Mutating a minibinder against an octopus SCP domain-containing protein

A tryptophan sits among the tyrosines of a helix, next to a loop bearing two prolines and an arginine, on the SCP domain-containing protein of Octopus bimaculoides. This patch is the site for an 85-residue helical minibinder. All structures here are modeled, so read every effect on binding as a prediction rather than a measurement.

Target sequence: MCHCSFLIGSLSDTEEYYMVSAHNTLRRRTNKQELKWSPYLSRWANYIIRCDEEYPGPRSAYTNFGKLFTSDRDKDQVLRVGNRKWYRRNCAVYHVVFQWGNEGYDVTRELQTGCRTPSDRDTCNHNTNIMADDIENVGCAALDCLNFKQLTCIYK

Starting binder: MSEEAKKALKELLSLIKKVKKGSDEAEEKLMNIVFSLFDTFKATGSEKVKEDIIEVFEIVAKALKKAGEPRVLMSVNILLKKQLQ

Predicted structure:
């Protein structure tokens, strides 16, 4: 059973596993090197995450910000990560990672159909950061806010 | 301030010089010390220790401002604001 932390910004060991697994599922679709979880980047994200403002990580890193709204958290979901199905909402924060990674990607055709020019980059910023060739590590924090859960992920 | 706090401050100021020169390794070391001091602030029952840590953060923030490191400074200031509440 998946168990999600709602304490001040920190992720549980289970949530860390799902975060890394989601990112690496996306990166494997395009033959990118897998990322490792970084407790350092996670601590940084945890200390800077806010409900009312988005603060980026260090200047040498990429940062993604995302929101999981309460209405989406209550939905029953089947999520395929690798060849597995997951049936529980309590791991739903990693859905934001899949939303990011699917920017401009046609899942049915298994093909990048958008985000192929510099003019598209503003709608694909999150996917661009996840798929960067010059990163090895990821760390994330999540924070419960009034109408949503805030997610911050830092890549370095 | 205590000798332990003075030692941490000396290390932090040394690391800030390397961060100014662009060292990512120094940035990580700096912020790990900052995070550890903040955790100590939250965990300690000693008001003297808390006061020492606040003073360290204030000095470090001033040094980061002088060094022109706005993102690192922002993170330190966020934690300093939490300490003062």
């Amino acid at each position: 059973m998946c168990h999600c932390s709602f304490l001040i910004g920190s992720l549980s060991d289970t949530e860390e596993y799902y975060m890394v697994s989601a990112h690496n599922t996306l990166r494997r679709r395009t033959n990118k090197q897998e990322l490792k979880w970084s407790p350092y980047l996670s601590r940084w994200a945890n200390y800077i995450i806010r409900c009312d403002e988005e603060y980026p990580g260090p200047r040498s890193a990429y940062t993604n910000f995302g929101k999981l709204f309460t209405s989406d958290r209550d939905k029953d979901q089947v999520l395929r990560v690798g060849n597995r199905k997951w049936y529980r909402r309590n791991c739903a924060v990693y859905h934001v990672v899949f939303q990011w990674g699917n920017e401009g990607y046609d899942v049915t055709r298994e093909l990048q159909t958008g985000c192929r020019t510099p003019s598209d980059r503003d709608t694909c910023n999150h996917n661009t950061n996840i798929m960067a060739d010059d990163i090895e590590n990821v760390g994330c924090a999540a924070l419960d806010c009034l109408n949503f859960k805030q997610l911050t992920c830092i890549y370095k | 301030m205590s000798e332990e706090a003075k030692k941490a401050l000396k290390e932090l100021l040394s690391l800030i010089k390397k961060v100014k020169k662009g060292s990512d390794e120094a940035e990580e070391k700096l912020m790990n010390i900052v995070f550890s001091l903040f955790d100590t602030f939250k965990a300690t029952g000693s008001e003297k220790v808390k006061e020492d840590i606040i003073e360290v953060f204030e000095i470090v923030a001033k040094a980061l401002k002088k060094a022109g490191e706005p993102r690192v400074l922002m993170s330190v200031n966020i934690l300093l604001k939490k300490q003062l509440q």

The tryptophan is target W44, and its helical neighbors include Y40, R43, Y47 and I48. The binder lays helix 2 along this surface, while helix 4 reaches both the helix and the target loop running from Y55 through R59. The starting binder is our first working design.

1. E27Y, in helix 2, is predicted to destabilize the complex severely. The glutamate lies against target W44 and P58, whereas the tyrosine variant finds no reliable placement. A bulky ring may fit poorly where the target's helix and loop meet.

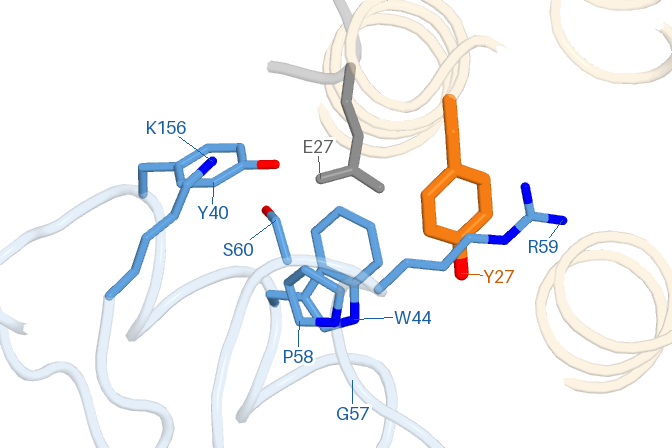
E27Y, with the old side chain gray, the new one orange, and target residues including W44 and P58 blue. Each close-up shows one of several predicted models, with close polar atoms joined by dashes; the discussion ignores those that don't recur across predictions.

2. As far as predicted binding goes, N32Q in helix 2 is neutral. Glutamine keeps the asparagine's contact with target Y40 and adds a hydrogen bond to R43. The extra bond brings no evident benefit, and the binder keeps N32.

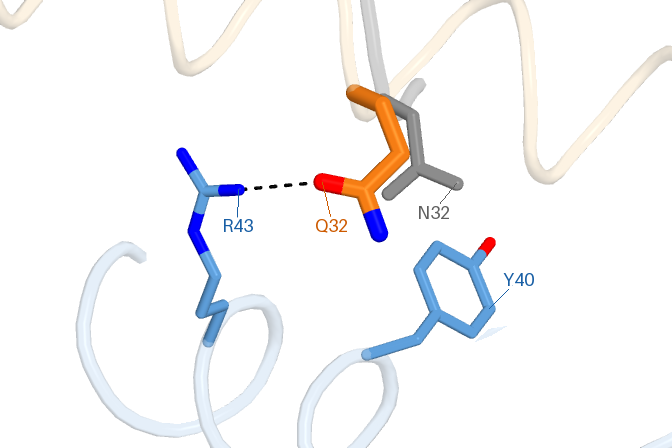
N32Q beside target Y40 and R43.

3. Following F35V/D39E/R71M, the binder is expected to bind far less tightly. In helix 2, F35 rests on target Y40, R43, W44 and Y47, and D39 pairs with R43. From helix 4, R71 hydrogen-bonds to the target backbone at G57 and P58. The variant has no dependable binding mode. Losing the aromatic ring or the arginine's hydrogen-bond donors could each matter, but the mutations cannot be separated.

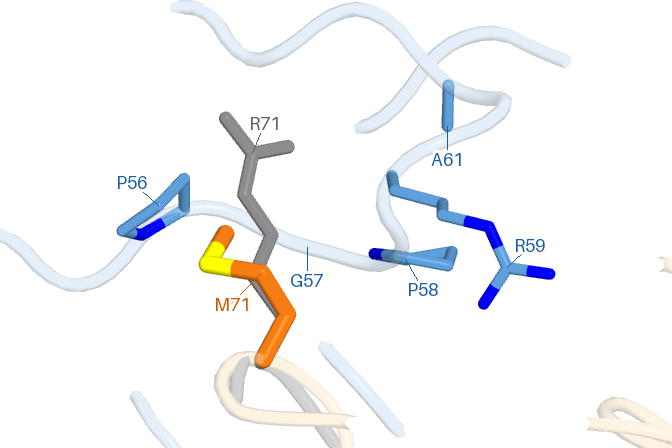
R71M, laid onto the earlier design's pose, near target P56, G57, P58 and R59.

4. S36D, in helix 2, is a predicted improvement. Serine only grazes target R43, while aspartate forms a salt bridge with it, and binder N32 gains a hydrogen bond to the same arginine. With binder D39 already there, a second carboxylate plausibly helps surround the positive charge. S36D enters the working design.

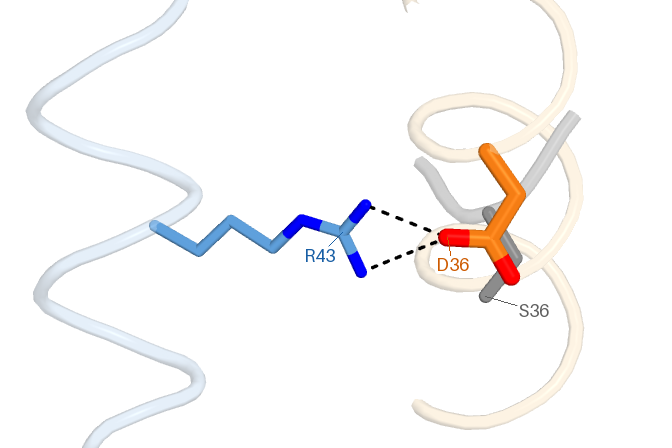
S36D beside target R43.

5. Against the working design, the K82R variant ties on predicted affinity. This helix 4 lysine lies against target R50, positive charge beside positive charge. Arginine adds a hydrogen bond to the backbone of target Y47 but preserves that likely repulsion. The lysine stays.

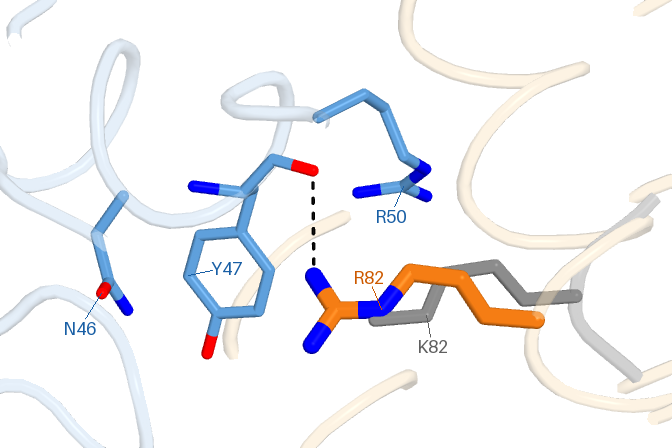
K82R with target N46, Y47 and R50.

6. E28Q, in helix 2, leaves the computed stability of the complex about the same. Both side chains lean on target Y40, which suggests that this contact depends more on shape than on charge. The mutation is not carried forward.

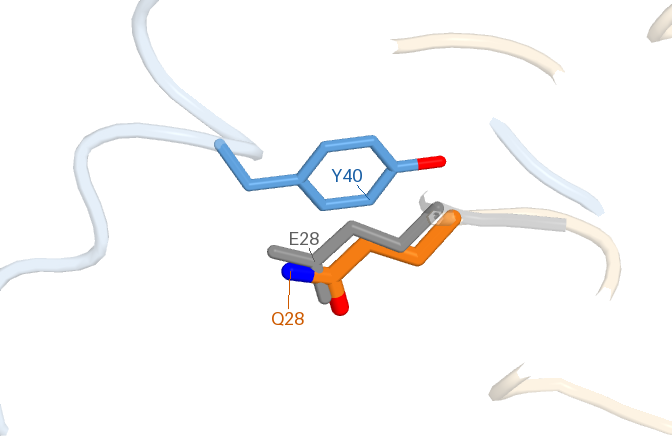
E28Q beside target Y40.

7. E27Y, now alongside D36, is detrimental to predicted binding. Here the tyrosine settles against target W44, P58 and R59, but the glutamate's hydrogen bond to the R59 backbone disappears, and binder D24 loses touch with target K156. The ring apparently fails to repay those losses.

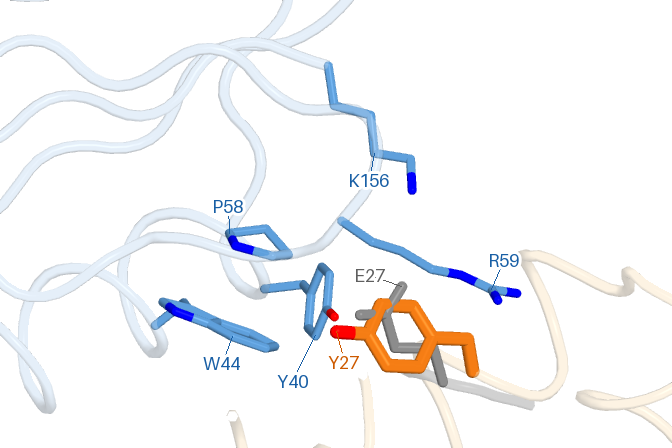
E27Y among target W44, P58, R59 and K156.

8. With E28F, the binder is expected to hold the target less tightly. The side chain leaves target Y40 for L41, W44, P58 and K156, while binder S75 stops packing against W44. Reaching more residues need not help, perhaps because the ring disturbs the existing fit.

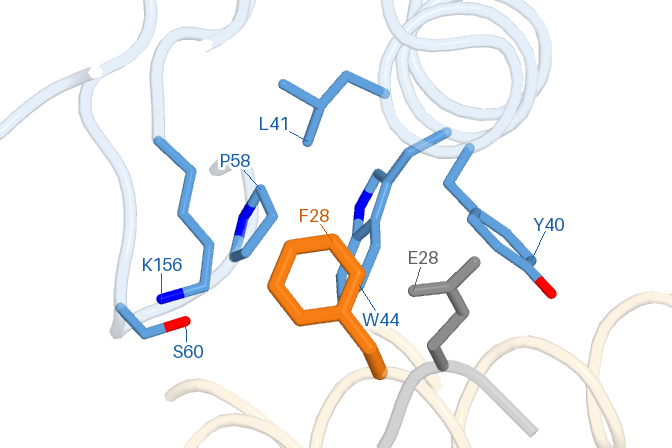
E28F with target Y40, L41, W44, P58 and K156.

9. F35L/D36F/L79V is a large predicted setback. It removes the helix 2 ring lying on target R43, W44 and Y47, eliminates the D36 salt bridge to R43, and shortens the helix 4 leucine that touches Y47. No convincing complex emerges, and no single mutation can be blamed.

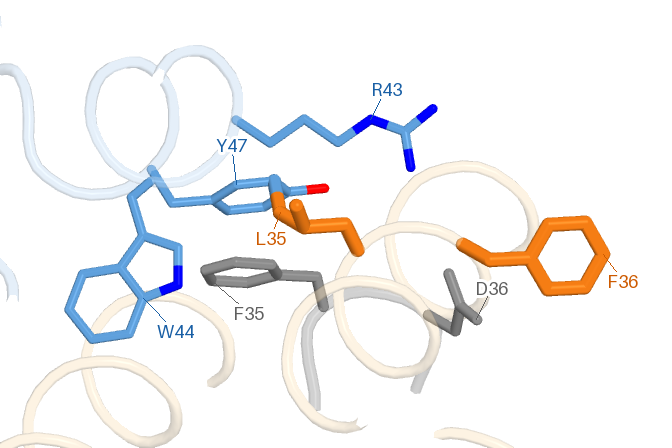
F35L and D36F near target R43, W44 and Y47.

10. The D36E variant loses to the working design on predicted affinity. Glutamate carries the same charge, yet it only brushes target R43 where aspartate makes a salt bridge. Binder F35 gains contact with target Y40 without making up the difference. The extra methylene probably misplaces the carboxylate.

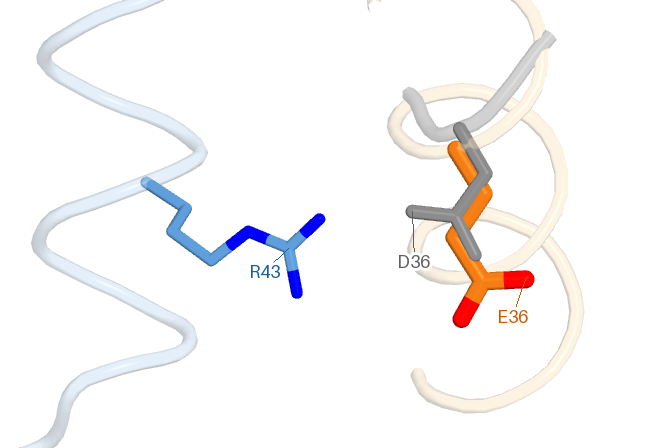
D36E beside target R43.

11. E28G greatly destabilizes the modeled complex. Glycine scarcely reaches target Y40, and binder N32 trades its hydrogen bond to R43 for contact with Y40, although binder D24 gains a bond to target S60. Lost packing and glycine's tendency to loosen helices may both contribute.

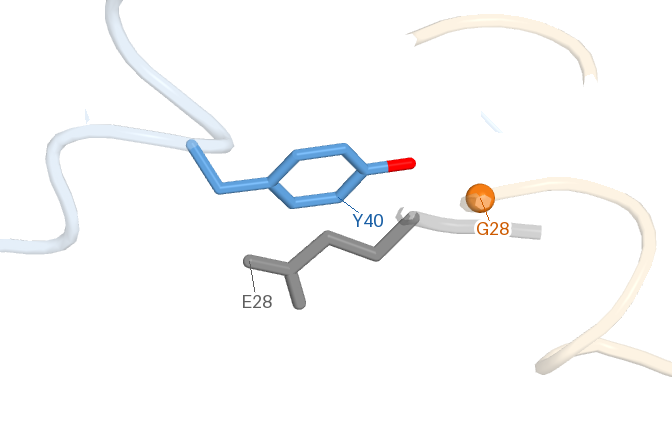
E28G beside target Y40.

12. For predicted binding, S23Y/E27L/N32Y is strongly detrimental. In the working design, loop residue S23 skims target R59, E27 touches target W44 and P58 and bonds to the R59 backbone, and N32 bonds to target R43. The variant cannot be placed with confidence, so its contacts cannot tell us which of these more hydrophobic replacements hurts.

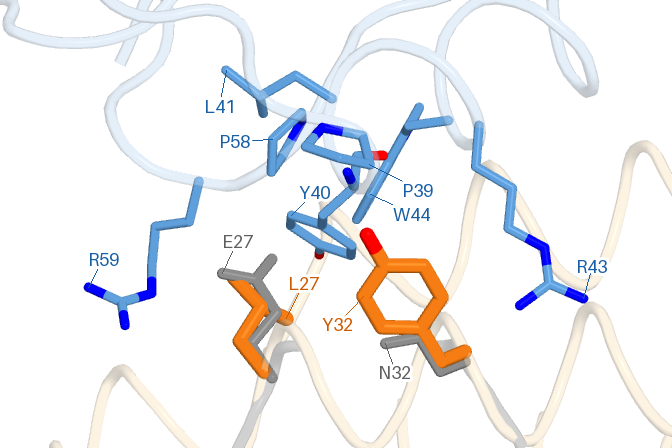
E27L and N32Y, laid onto the earlier design's pose, near target Y40, R43, W44 and P58.

13. After G22I/N32Q/F35I, the binder is predicted to bind much more weakly. It adopts no well-defined position on the target. Isoleucine could strain the binder's loop at G22, near target R59, or fail to cover target W44 and Y47 as the flat F35 ring does. The hydrogen bond from N32 to target R43 is also at stake, so the cause remains open.

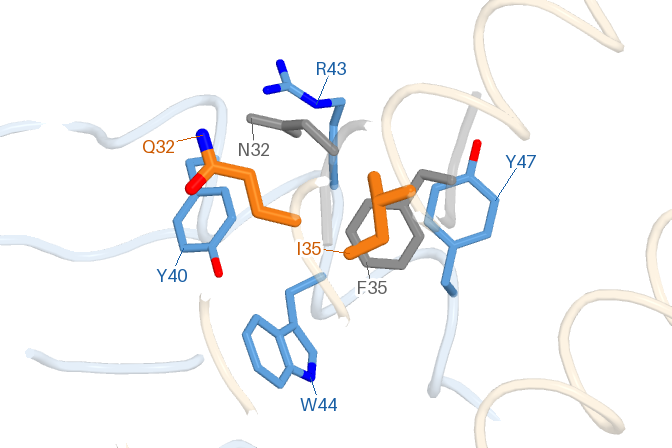
F35I and N32Q with target Y40, R43, W44 and Y47.

14. K42F, in helix 2, comes out as a computed improvement. Neither side chain contacts the target consistently, so direct contacts do not explain it. Elsewhere, binder M31 gains packing against target Y40, binder D39 against Y47, and binder K82 no longer sits close to target R50. A subtle reseating of the binder is one possibility. K42F joins S36D in the working design.

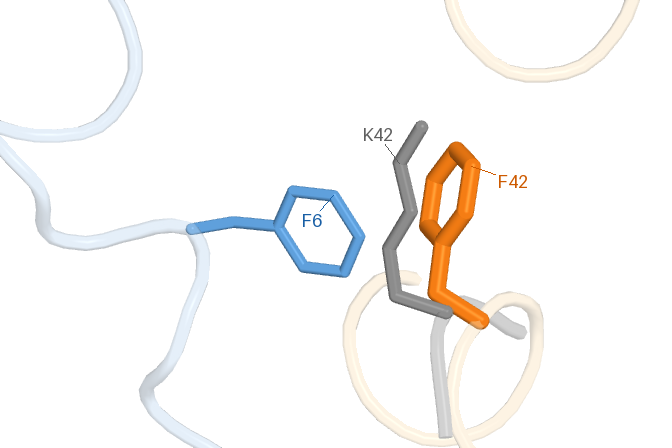
K42F with target F6.

15. Against this updated working design, E27Y loses heavily on predicted affinity. The glutamate here touches target W44 and forms a salt bridge with K156, which neutral tyrosine cannot reproduce. The variant has no credible docked arrangement, again consistent with a poor fit for the ring.

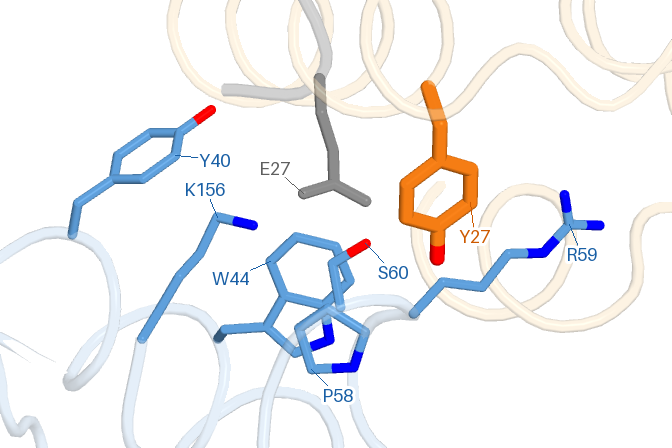
E27Y near target Y40, W44, P58 and K156.

16. N32Q, made in the same working design, is predicted to destabilize the complex. Glutamine keeps the hydrogen bond to target R43 and adds contact with Y40, so the contacts offer no clear explanation. The same mutation is neutral in the starting binder, suggesting that its effect depends on the surrounding sequence.

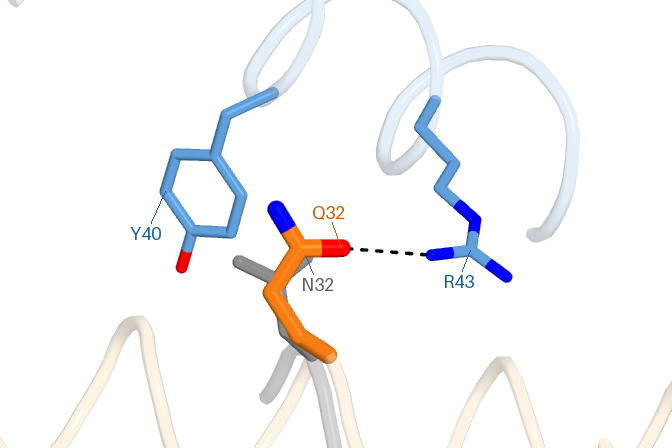
N32Q with target Y40 and R43.

17. A5S/S75A/K82R is beneficial for predicted binding. Position 5, in helix 1, has no lasting target contact before or after. In helix 4, A75 gives up serine's hydrogen bond to target W44 but still rests against the ring, and R82 bonds to the target Y47 backbone despite the nearby charge of R50. Target R59 also gains hydrogen bonds from the backbones of binder V19 and G22, plus a salt bridge from D24. K82R alone is neutral in an earlier background, and no mutation can take sole credit here. All three are kept.

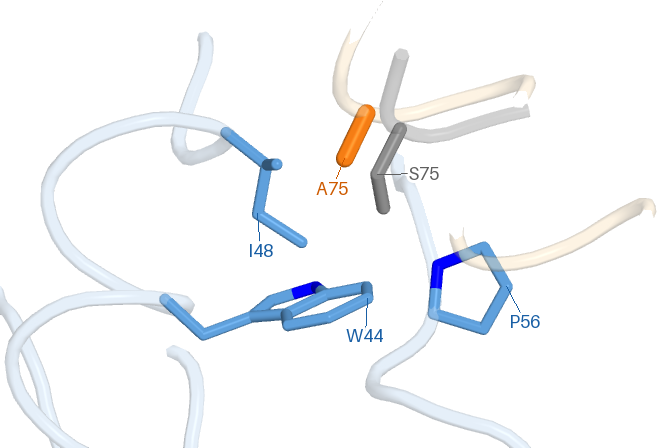
S75A with target W44, I48 and P56.

The best design is this last variant, which carries A5S/S36D/K42F/S75A/K82R. It is predicted to bind far better than the starting binder, and its interface is modeled with confidence.

Final binder: MSEESKKALKELLSLIKKVKKGSDEAEEKLMNIVFDLFDTFFATGSEKVKEDIIEVFEIVAKALKKAGEPRVLMAVNILLKRQLQ

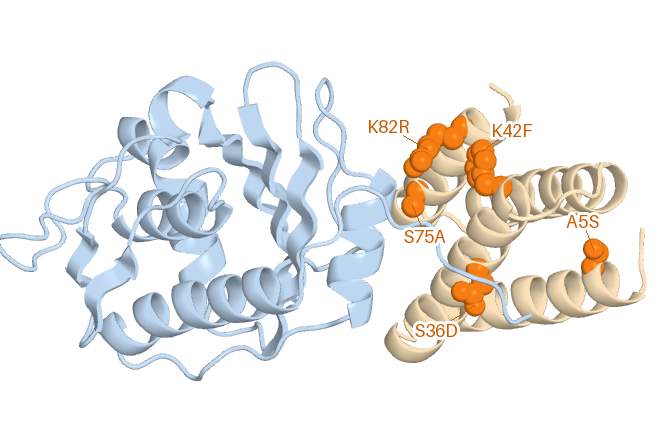
The final complex, with the target pale blue, the binder pale orange, and side chains that differ from the start as orange spheres.

The predictions favor a hydrophobic center with carefully placed polar groups around it. Binder M31, F35 and F38 cover the target's aromatic trio of Y40, W44 and Y47, while binder M74, A75, I78 and L79 extend that cover toward target I48 and Y55. Every variant replacing F35 fares far worse, though always in combination with other mutations.

Around target R43, the preferred set is binder N32, D36 and D39. The cleanest evidence is at position 36, where aspartate beats both serine and glutamate. In the final model, binder D24, E27 and E69 supply negative charge to target R59 or K156, and binder R71 holds the target's loop backbone. Binder position 28 suits glutamate or glutamine lying against target Y40, and position 42 favors phenylalanine over lysine, apparently indirectly.

The predictions argue against tyrosine at binder position 27, phenylalanine or glycine at 28, and lengthening the side chains at 32 or 36 once both engage target R43. Placement seems to count for more here than extra bulk or extra contacts.